# A nanobody against a Thioclava DUF3140 protein

The target was a DUF3140 domain-containing protein from Thioclava, possibly just one domain of it. Its site was largely helical, with an acidic strip beside less polar surface and neighbouring loops.

Target sequence: MTQDEQRDILDDWHDLMNMKPAELEAWLDTEESRSACAMLGQNGQLTALKVLELARLKPTDLTAAEWSKMREITFDIERTLAAGRPADLSQQAAWRYALMNCGHDPLRY

Starting nanobody: DVQLQESGGGLVQAGGSLRLSCAASGSLLSMKNTGWWRQAPGKEREFVARIRSDGRKKLADSVKGRFTISIDSAENTLALQMNRLKPEDTAVYYCFALERPFYWGQGTQVTVSS

The two are predicted to dock like this:
């Protein structure tokens, strides 16, 4: 993985991870977080735990596998956003909660 | 708020070229990340290309060598030059800007006939 690719991953991470670690931890204690659909083919809360783990690491300490995971998570957030906000209100909630389990609240600036 | 409007779509024969444009209500050079996604019938949207404010570009593997992304600062438009088009490039192409919040255009249809 090149330095340019790593820079792009970090810039995407910074742009998309808009929930602070403490906020994400508090979110994980809610029923909404526990019931949210998995975006990566796993329990959505497993993704949030990985986000918390990655957020503690310095870029210089990241392994190739960790860089790849960060890229995967940020790309899944972008793909979910690209699908558009659902028209149905219950689907909008599911869409938002799935993103929050990746560390992104789409209703936040 | 940023508003995005795509143009330049149409029908073209395989091997042909099209140039898509995306006009923005705000300066494209002040935006962190702008680019294109596309959606073929019955498929999920897929990434095509993006360009950052510092000029770094990323293109999907399926379009590398055929598509070029650029910003025309004089017209404040994001452009996608699509060469050697294939039927599998048929899709609605959406312009996007990554700001806070995320902005999308309405899409422009590209149809490539065999």
């Amino acid at each position: 993985m090149t330095q340019d690719e790593q820079r792009d991953i970090l810039d995407d991470w910074h742009d998309l991870m808009n929930m602070k670690p403490a906020e994400l931890e508090a979110w994980l204690d809610t029923e909404e977080s526990r019931s949210a659909c998995a975006m990566l083919g796993q329990n959505g809360q497993l993704t949030a735990l990985k986000v918390l783990e990655l957020a503690r690491l310095k870029p210089t300490d990241l392994t190739a596998a960790e860089w790849s995971k960060m890229r995967e998570i940020t790309f899944d957030i972008e793909r979910t956003l690209a699908a558009g906000r659902p028209a149905d209100l219950s689907q909008q909630a599911a869409w938002r909660y799935a993103l929050m389990n990746c560390g992104h609240d789409p209703l936040r600036y | 708020d940023v508003q995005l409007q795509e143009s330049g779509g149409g029908l073209v024969q395989a091997g042909g070229s099209l140039r898509l444009s995306c006009a923005a209500s705000g300066s494209l050079l002040s935006m962190k990340n702008t680019g294109w996604w596309r959606q073929a019938p019955g498929k999920e949207r897929e990434f095509v290309a993006r360009i950052r404010s510092d000029g770094r570009k990323k293109l999907a593997d399926s379009v590398k060598g055929r598509f070029t992304i650029s910003i025309d600062s004089a017209e404040n438009t994001l452009a996608l030059q699509m060469n050697r088009l294939k039927p599998e490039d048929t899709a609605v192409y959406y312009c996007f800007a990554l700001e806070r919040p995320f902005y999308w255009g309405q899409g422009t249809q590209v149809t490539v006939s065999s």

Numbering runs sequentially along each chain, without an antibody scheme. All structures and binding changes here were computed, not measured.

Initially, binder Lys32, Arg50, Arg52 and Arg56 formed salt bridges with an acidic group on the target: Asp8, Asp11, Asp12, Asp15 and Glu78. The binder's framework lay against target Phe75 to Ala82, with CDR3 near Asp15, Leu81 and Tyr109. Each design edited the best binder so far, the baseline.

## CDR3 and the basic residues

The first design changed arginine 50 to threonine, leucine 98 to isoleucine and arginine 100 to asparagine, and its complex was predicted to form less readily. Binder Arg50 had bridged target Asp12 and Glu78, which short, neutral threonine could hardly do. No reliable pose emerged, so the explanation was only an inference.

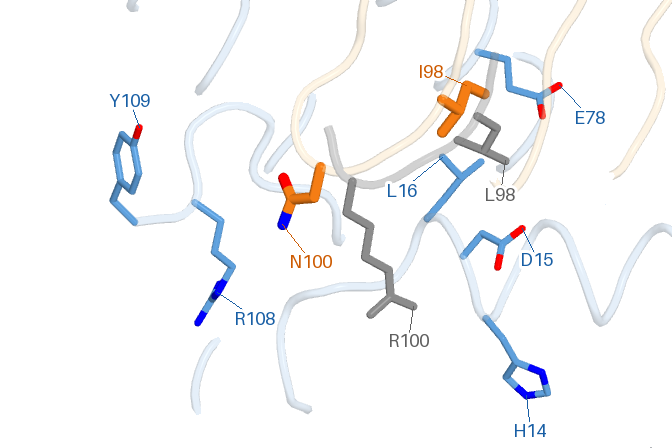
Arginine 100 to asparagine and leucine 98 to isoleucine near target Asp15, Leu16 and Tyr109, with old side chains gray, new ones orange and target residues blue. Throughout, dashed lines are the polar contacts of just the one model drawn; the discussion ignores those that don't recur across predictions.

With arginine 56 to tyrosine and arginine 100 to tyrosine, the binder appeared in the model to bind less tightly. These arginines had met target Asp8 and Asp11, and Tyr109, respectively. Tyrosine could offer packing but no positive charge, and its placement was uncertain.

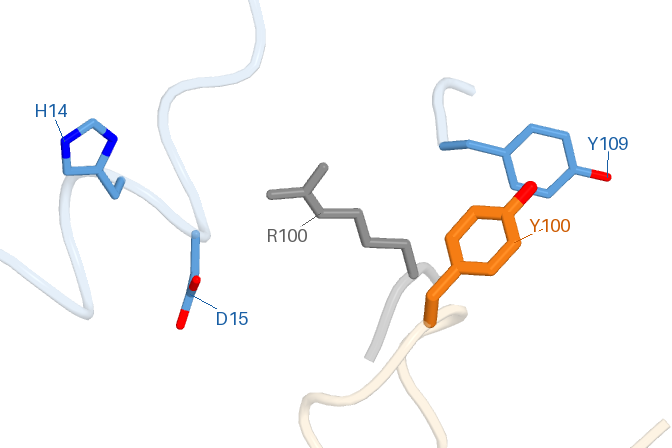
Arginine 100 to tyrosine, laid onto the earlier pose, near target Asp15 and Tyr109.

Arginine 50 to histidine with arginine 100 to phenylalanine loosened predicted binding and left the pose unresolved. Shorter and mostly uncharged, histidine was probably a poor partner for target Asp12 and Glu78.

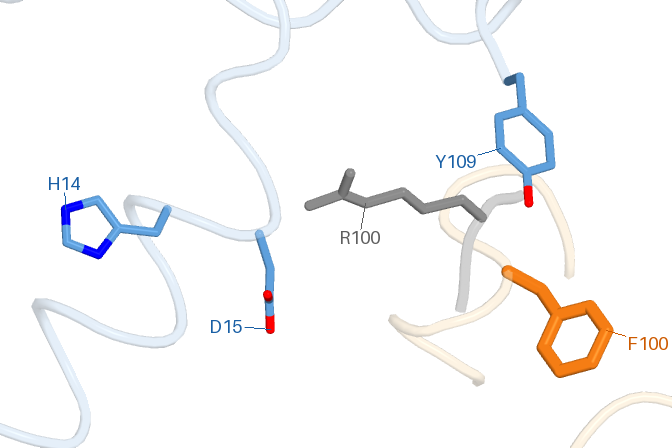
Arginine 100 to phenylalanine near target His14, Asp15 and Tyr109.

Lysine 32 to tryptophan, arginine 100 to tryptophan and proline 101 to arginine together scored worse than the baseline in the prediction. Tryptophan could not keep binder Lys32's salt bridge to target Asp15. Pro101 had made no steady contact but may have shaped CDR3; without a dependable pose, these effects stayed entangled.

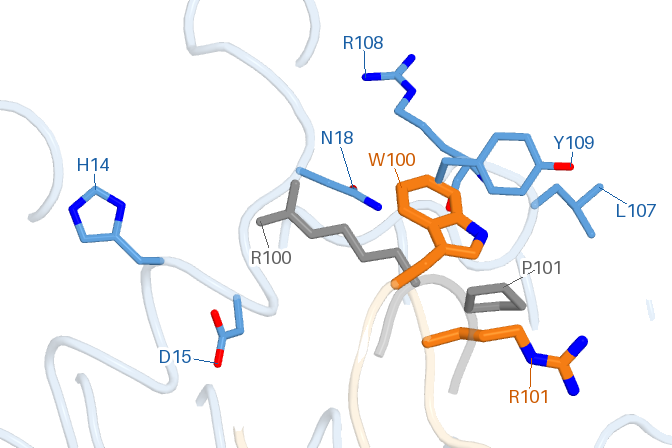
Arginine 100 to tryptophan and proline 101 to arginine, laid onto the earlier pose, near target Asn18, Arg108 and Tyr109.

The predicted outcome of arginine 56 to lysine with phenylalanine 102 to tyrosine was a loss. Both edits were conservative, yet the complex could not be placed confidently. Lysine may have spanned target Asp8 and Asp11 less well than arginine's broad guanidinium group, though the ring against target Leu81 had changed too.

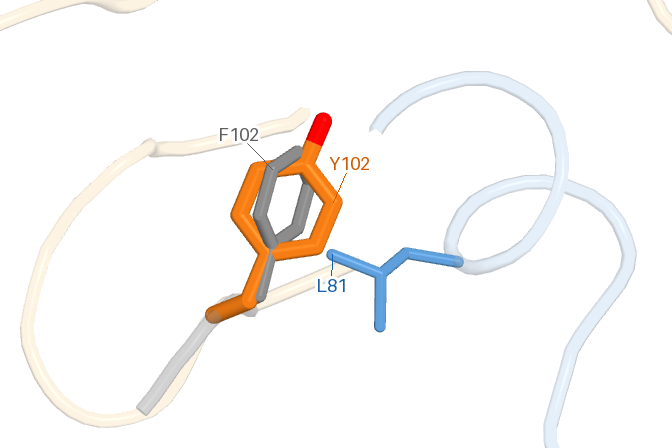
Phenylalanine 102 to tyrosine, laid onto the earlier pose, beside target Leu81.

Arginine 56 to glutamate with leucine 98 to methionine was predicted to reduce affinity, and gave no trustworthy pose. Binder Arg56 had sat close to the like charge of target Arg7, but reversing its charge would put a carboxylate against Asp8 and Asp11, probably a greater penalty.

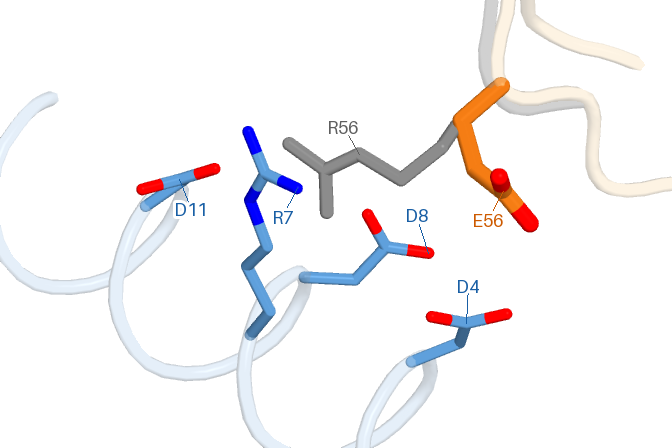
Arginine 56 to glutamate, laid onto the earlier pose, near target Arg7, Asp8 and Asp11.

## CDR2 and the aspartate strip

After arginine 52 to asparagine and aspartate 54 to glutamate, the complex was expected to form less readily. Binder Arg52 had paired with target Asp8, Asp11 and Asp12, whereas Asp54 only grazed Arg7. The missing charge seemed the likelier cause, although no firm pose confirmed it.

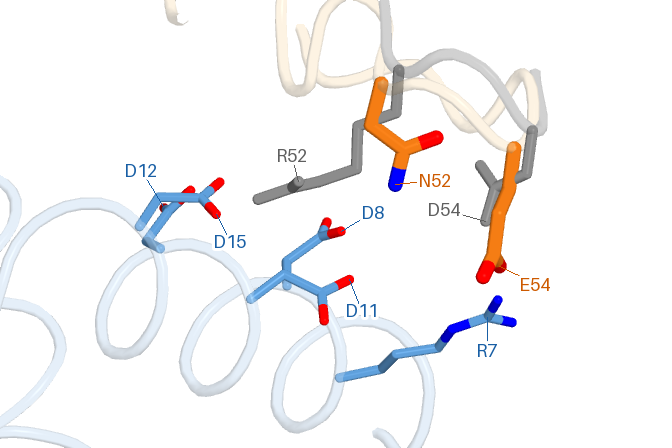
Arginine 52 to asparagine and aspartate 54 to glutamate, laid onto the earlier pose, near target Arg7, Asp8, Asp11 and Asp12.

With arginine 52 to tyrosine, again alongside aspartate 54 to glutamate, modelled binding was weaker. The pose remained uncertain, and a ring bearing a hydroxyl was apparently no substitute for a cation among the target's aspartates.

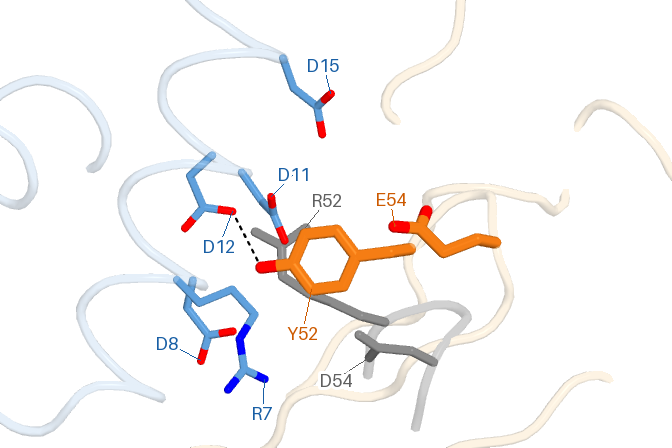
Arginine 52 to tyrosine and aspartate 54 to glutamate near target Asp8, Asp11 and Asp12.

Lysine 32 to tyrosine, arginine 52 to lysine and arginine 56 to threonine loosened predicted binding, with no convincing pose. Position 52 stayed positive, but the charges facing target Asp15 and Asp8 from positions 32 and 56 were gone, so lysine itself could not be judged.

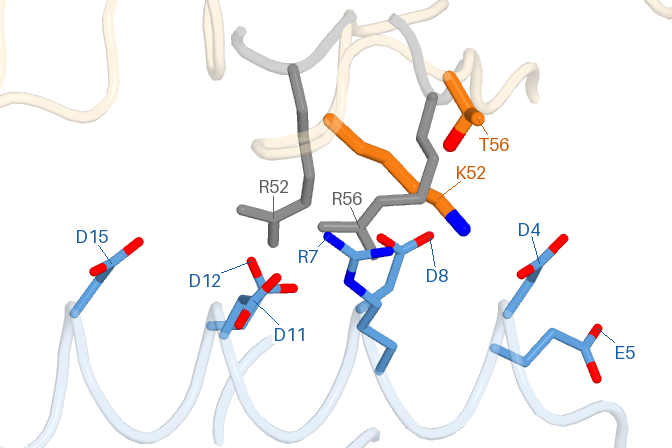
Arginine 52 to lysine and arginine 56 to threonine, laid onto the earlier pose, near target Asp8, Asp11 and Asp12.

Arginine 52 to isoleucine with aspartate 54 to glutamine was computed to be worse than the baseline, its orientation unresolved. Isoleucine presumably left the target's carboxylates unpaired, and removing the binder's nearby negative charge did not make up the difference.

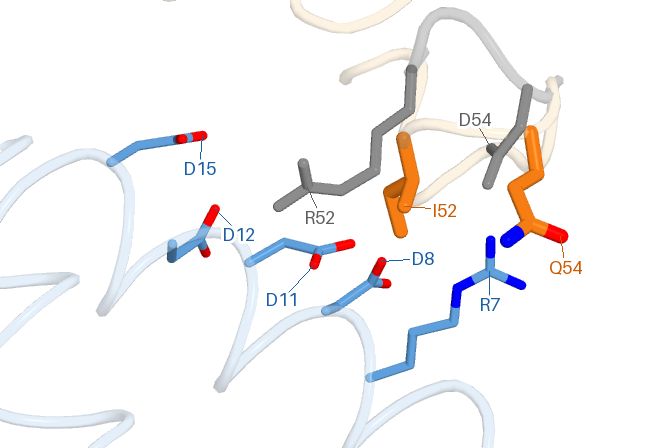
Arginine 52 to isoleucine and aspartate 54 to glutamine, laid onto the earlier pose, near target Arg7, Asp8, Asp11 and Asp12.

## The surface around Asp15 and Leu16

Combining arginine 56 to isoleucine, leucine 98 to tyrosine and arginine 100 to tyrosine gave a predicted loss. Binder Arg56 could no longer bridge target Asp8 and Asp11, and no secure pose showed what the new rings did near Asp15 and Tyr109.

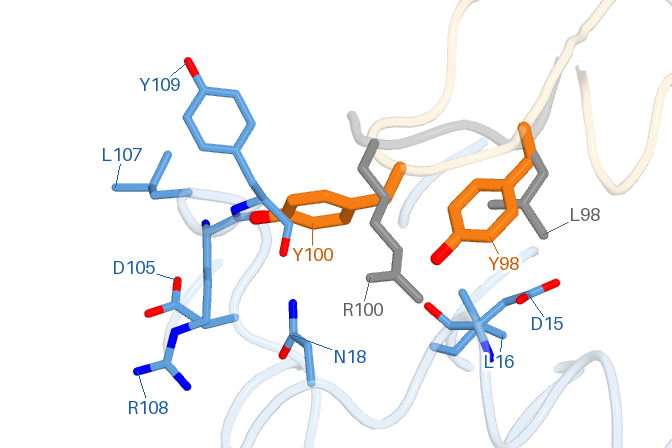
Arginine 100 to tyrosine and leucine 98 to tyrosine, laid onto the earlier pose, near target Asp15, Leu16 and Tyr109.

Arginine 56 to lysine with leucine 98 to lysine was predicted to lower affinity. Binder Leu98 had rested against target Asp15, so a cation there looked plausible, but the pose was indeterminate. Extra positive charge was evidently not enough.

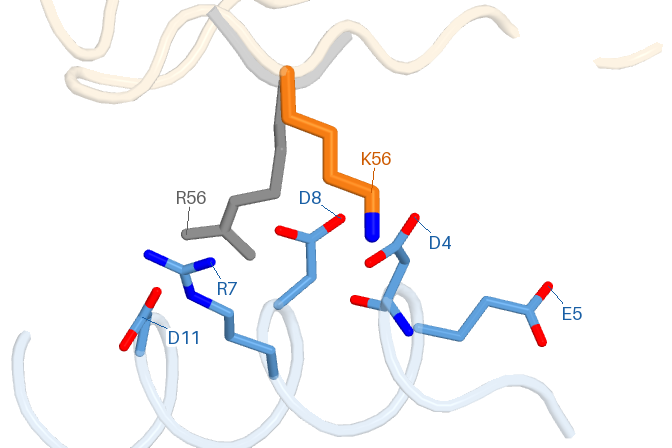
Arginine 56 to lysine, laid onto the earlier pose, near target Arg7, Asp8 and Asp11.

With asparagine 33 to tryptophan and leucine 98 to tyrosine, the complex was predicted to form more readily, and this became the baseline. Binder Asn33 had only brushed target Asp12; Trp33 hydrogen-bonded to Asp15 and packed against Leu16 and Glu78. Tyr98 kept leucine's contact with Asp15, added a hydrogen bond to its backbone and reached Leu16 and His104, while binder Arg100 lost touch with Tyr109. Large rings with polar groups seemed to suit this mixed surface, though neither edit was tested alone.

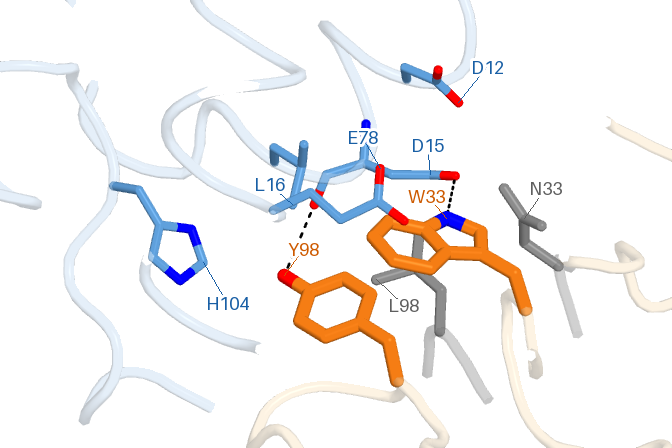
Leucine 98 to tyrosine and asparagine 33 to tryptophan against target Asp12, Asp15, Leu16, Glu78 and His104.

With arginine 50 to lysine, arginine 56 to glutamate and tyrosine 98 to histidine, the binder appeared in the model to bind far less tightly. No credible pose remained. The edits disturbed the pairing with target Asp12 and Glu78, reversed the charge facing Asp8 and Asp11, and shrank the ring against Leu16; any could have contributed.

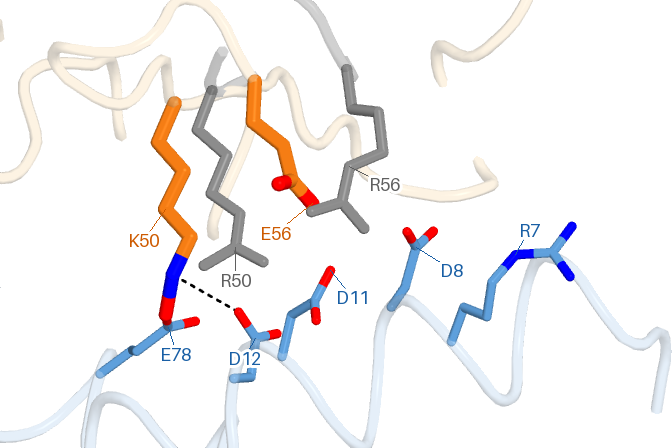
Arginine 56 to glutamate and arginine 50 to lysine near target Asp8, Asp11, Asp12 and Glu78.

## CDR3 near Leu81 and Arg108

Threonine 34 to valine with phenylalanine 102 to tyrosine tightened predicted binding, and both were carried forward. Binder Tyr102 kept the contact with target Leu81 and also reached Trp95, while binder Trp33 gained packing against Asp15. Position 34 made no steady contact before or after, so any effect was probably indirect. This also suggested that lysine 56 had been the problem when Tyr102 was first tried.

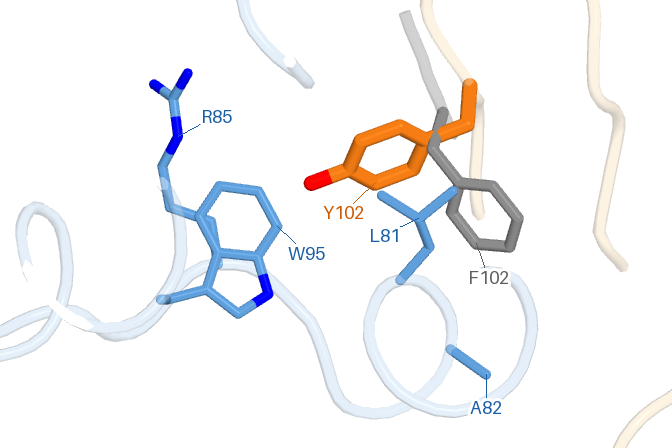
Phenylalanine 102 to tyrosine near target Leu81, Ala82, Arg85 and Trp95.

Serine 53 to proline, glutamate 99 to asparagine and arginine 100 to asparagine were together computed to be better, giving a new baseline. By then, binder Arg100 had been hydrogen-bonding to the target's Asp15 backbone and touching Asn18 and Tyr109; Asn100 instead bonded to the Arg108 backbone. Positions 53 and 99 had no steady contacts either way. Proline might have stiffened CDR2, but the contacts did not explain the gain.

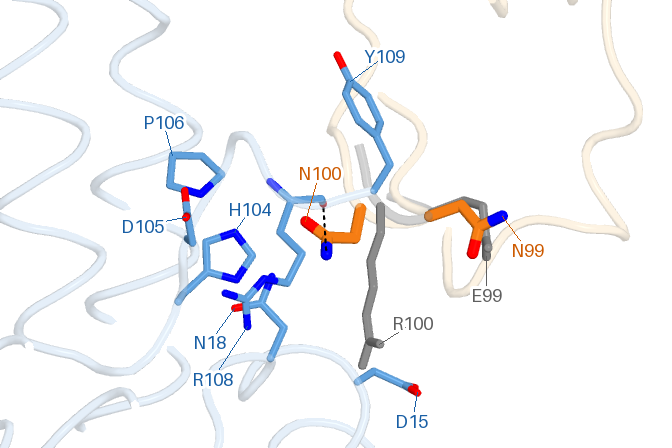
Arginine 100 to asparagine and glutamate 99 to asparagine near target Asp15, Asn18, Arg108 and Tyr109.

## CDR1 and CDR2 against the carboxylates

The predicted outcome of lysine 32 to isoleucine with arginine 50 to valine was a large loss. Hydrocarbon side chains could not replace the salt bridges to target Asp15, Asp12 and Glu78, which probably explained why no stable placement was found.

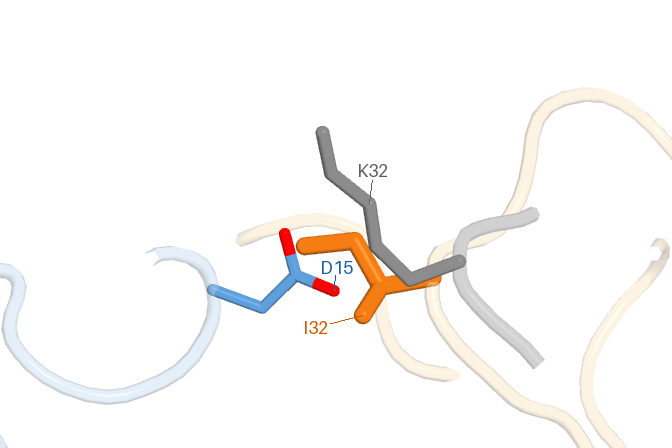
Lysine 32 to isoleucine beside target Asp15.

Arginine 52 to histidine with asparagine 100 to glutamine was predicted to reduce affinity sharply, leaving the pose in doubt. In this baseline, binder Arg52 bridged target Asp12 and Asp15 and hydrogen-bonded to the Asp11 backbone, a span histidine was unlikely to cover. The longer glutamine may also have missed the target's Arg108 backbone.

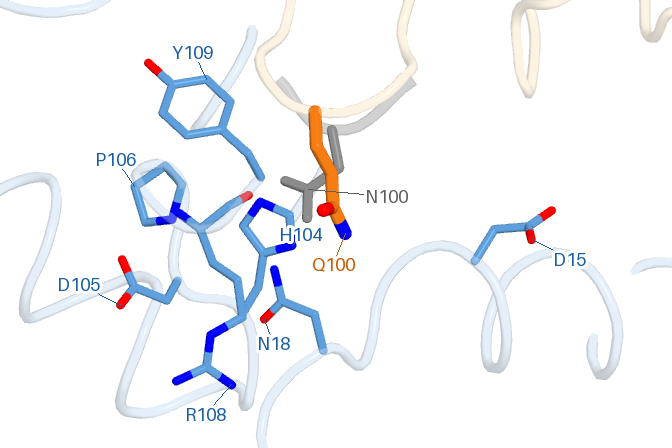
Asparagine 100 to glutamine, laid onto the earlier pose, near target Pro106, Arg108 and Tyr109.

After arginine 52 to proline and arginine 56 to tryptophan, the complex was expected to form far less readily. Neither replacement could form salt bridges along the target's aspartate strip, proline could donate no hydrogen bond, and no reliable pose survived.

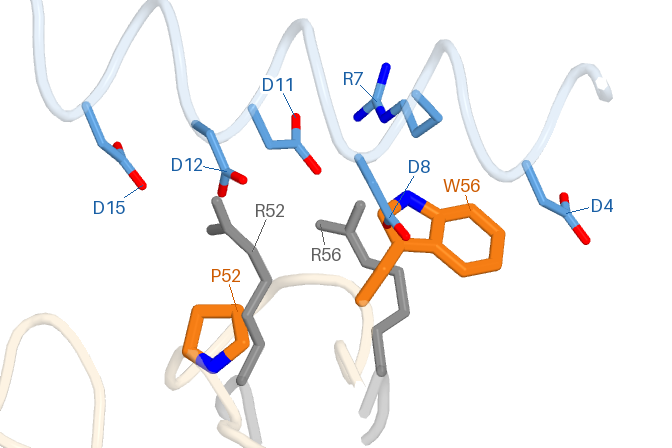
Arginine 56 to tryptophan and arginine 52 to proline near target Asp8, Asp11, Asp12 and Asp15.

## The whole interface

The best design carried Trp33, Val34, Pro53, Tyr98, Asn99, Asn100 and Tyr102. Its predicted binding was far better than the start's, with moderate confidence in the interface.

Final nanobody: DVQLQESGGGLVQAGGSLRLSCAASGSLLSMKWVGWWRQAPGKEREFVARIRPDGRKKLADSVKGRFTISIDSAENTLALQMNRLKPEDTAVYYCFAYNNPYYWGQGTQVTVSS

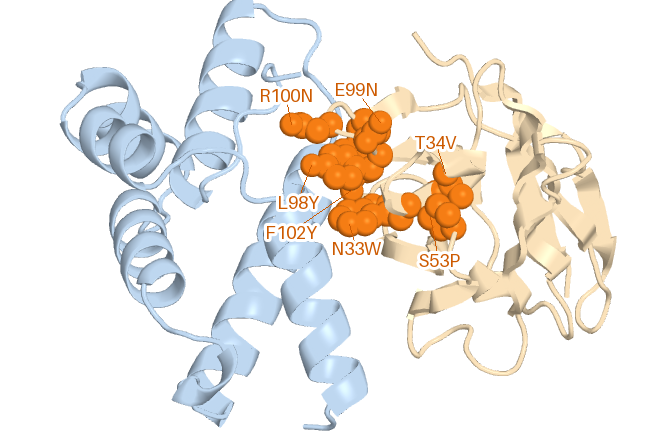
The final complex, with the target pale blue, the binder pale orange and side chains that differ from the start as orange spheres.

The predictions favored positive side chains against the target's carboxylates: binder Lys32 at Asp15, Arg50 at Asp12 and Glu78, Arg52 at Asp12 and Asp15, and Arg56 at Asp8 and Asp11, with Lys58 also reaching Glu78. Every design that changed position 32, 50, 52 or 56 fared worse, though always with other edits present.

Beside those charges, they favored large aromatics with polar groups, binder Trp33 and Tyr98, over target Asp15 and Leu16. Binder Tyr102 covered Leu81, Pro101 met Tyr109, and the small amide of Asn100 reached the Arg108 backbone. The unedited framework residues Trp37, Arg45, Phe47 and Trp104 held the target's helix from Phe75 to Ala82.

The modelled results argued against neutral or acidic replacements at the four basic positions, and gave no support even to lysine in place of those arginines. They favored keeping that cluster intact and adding packing around it.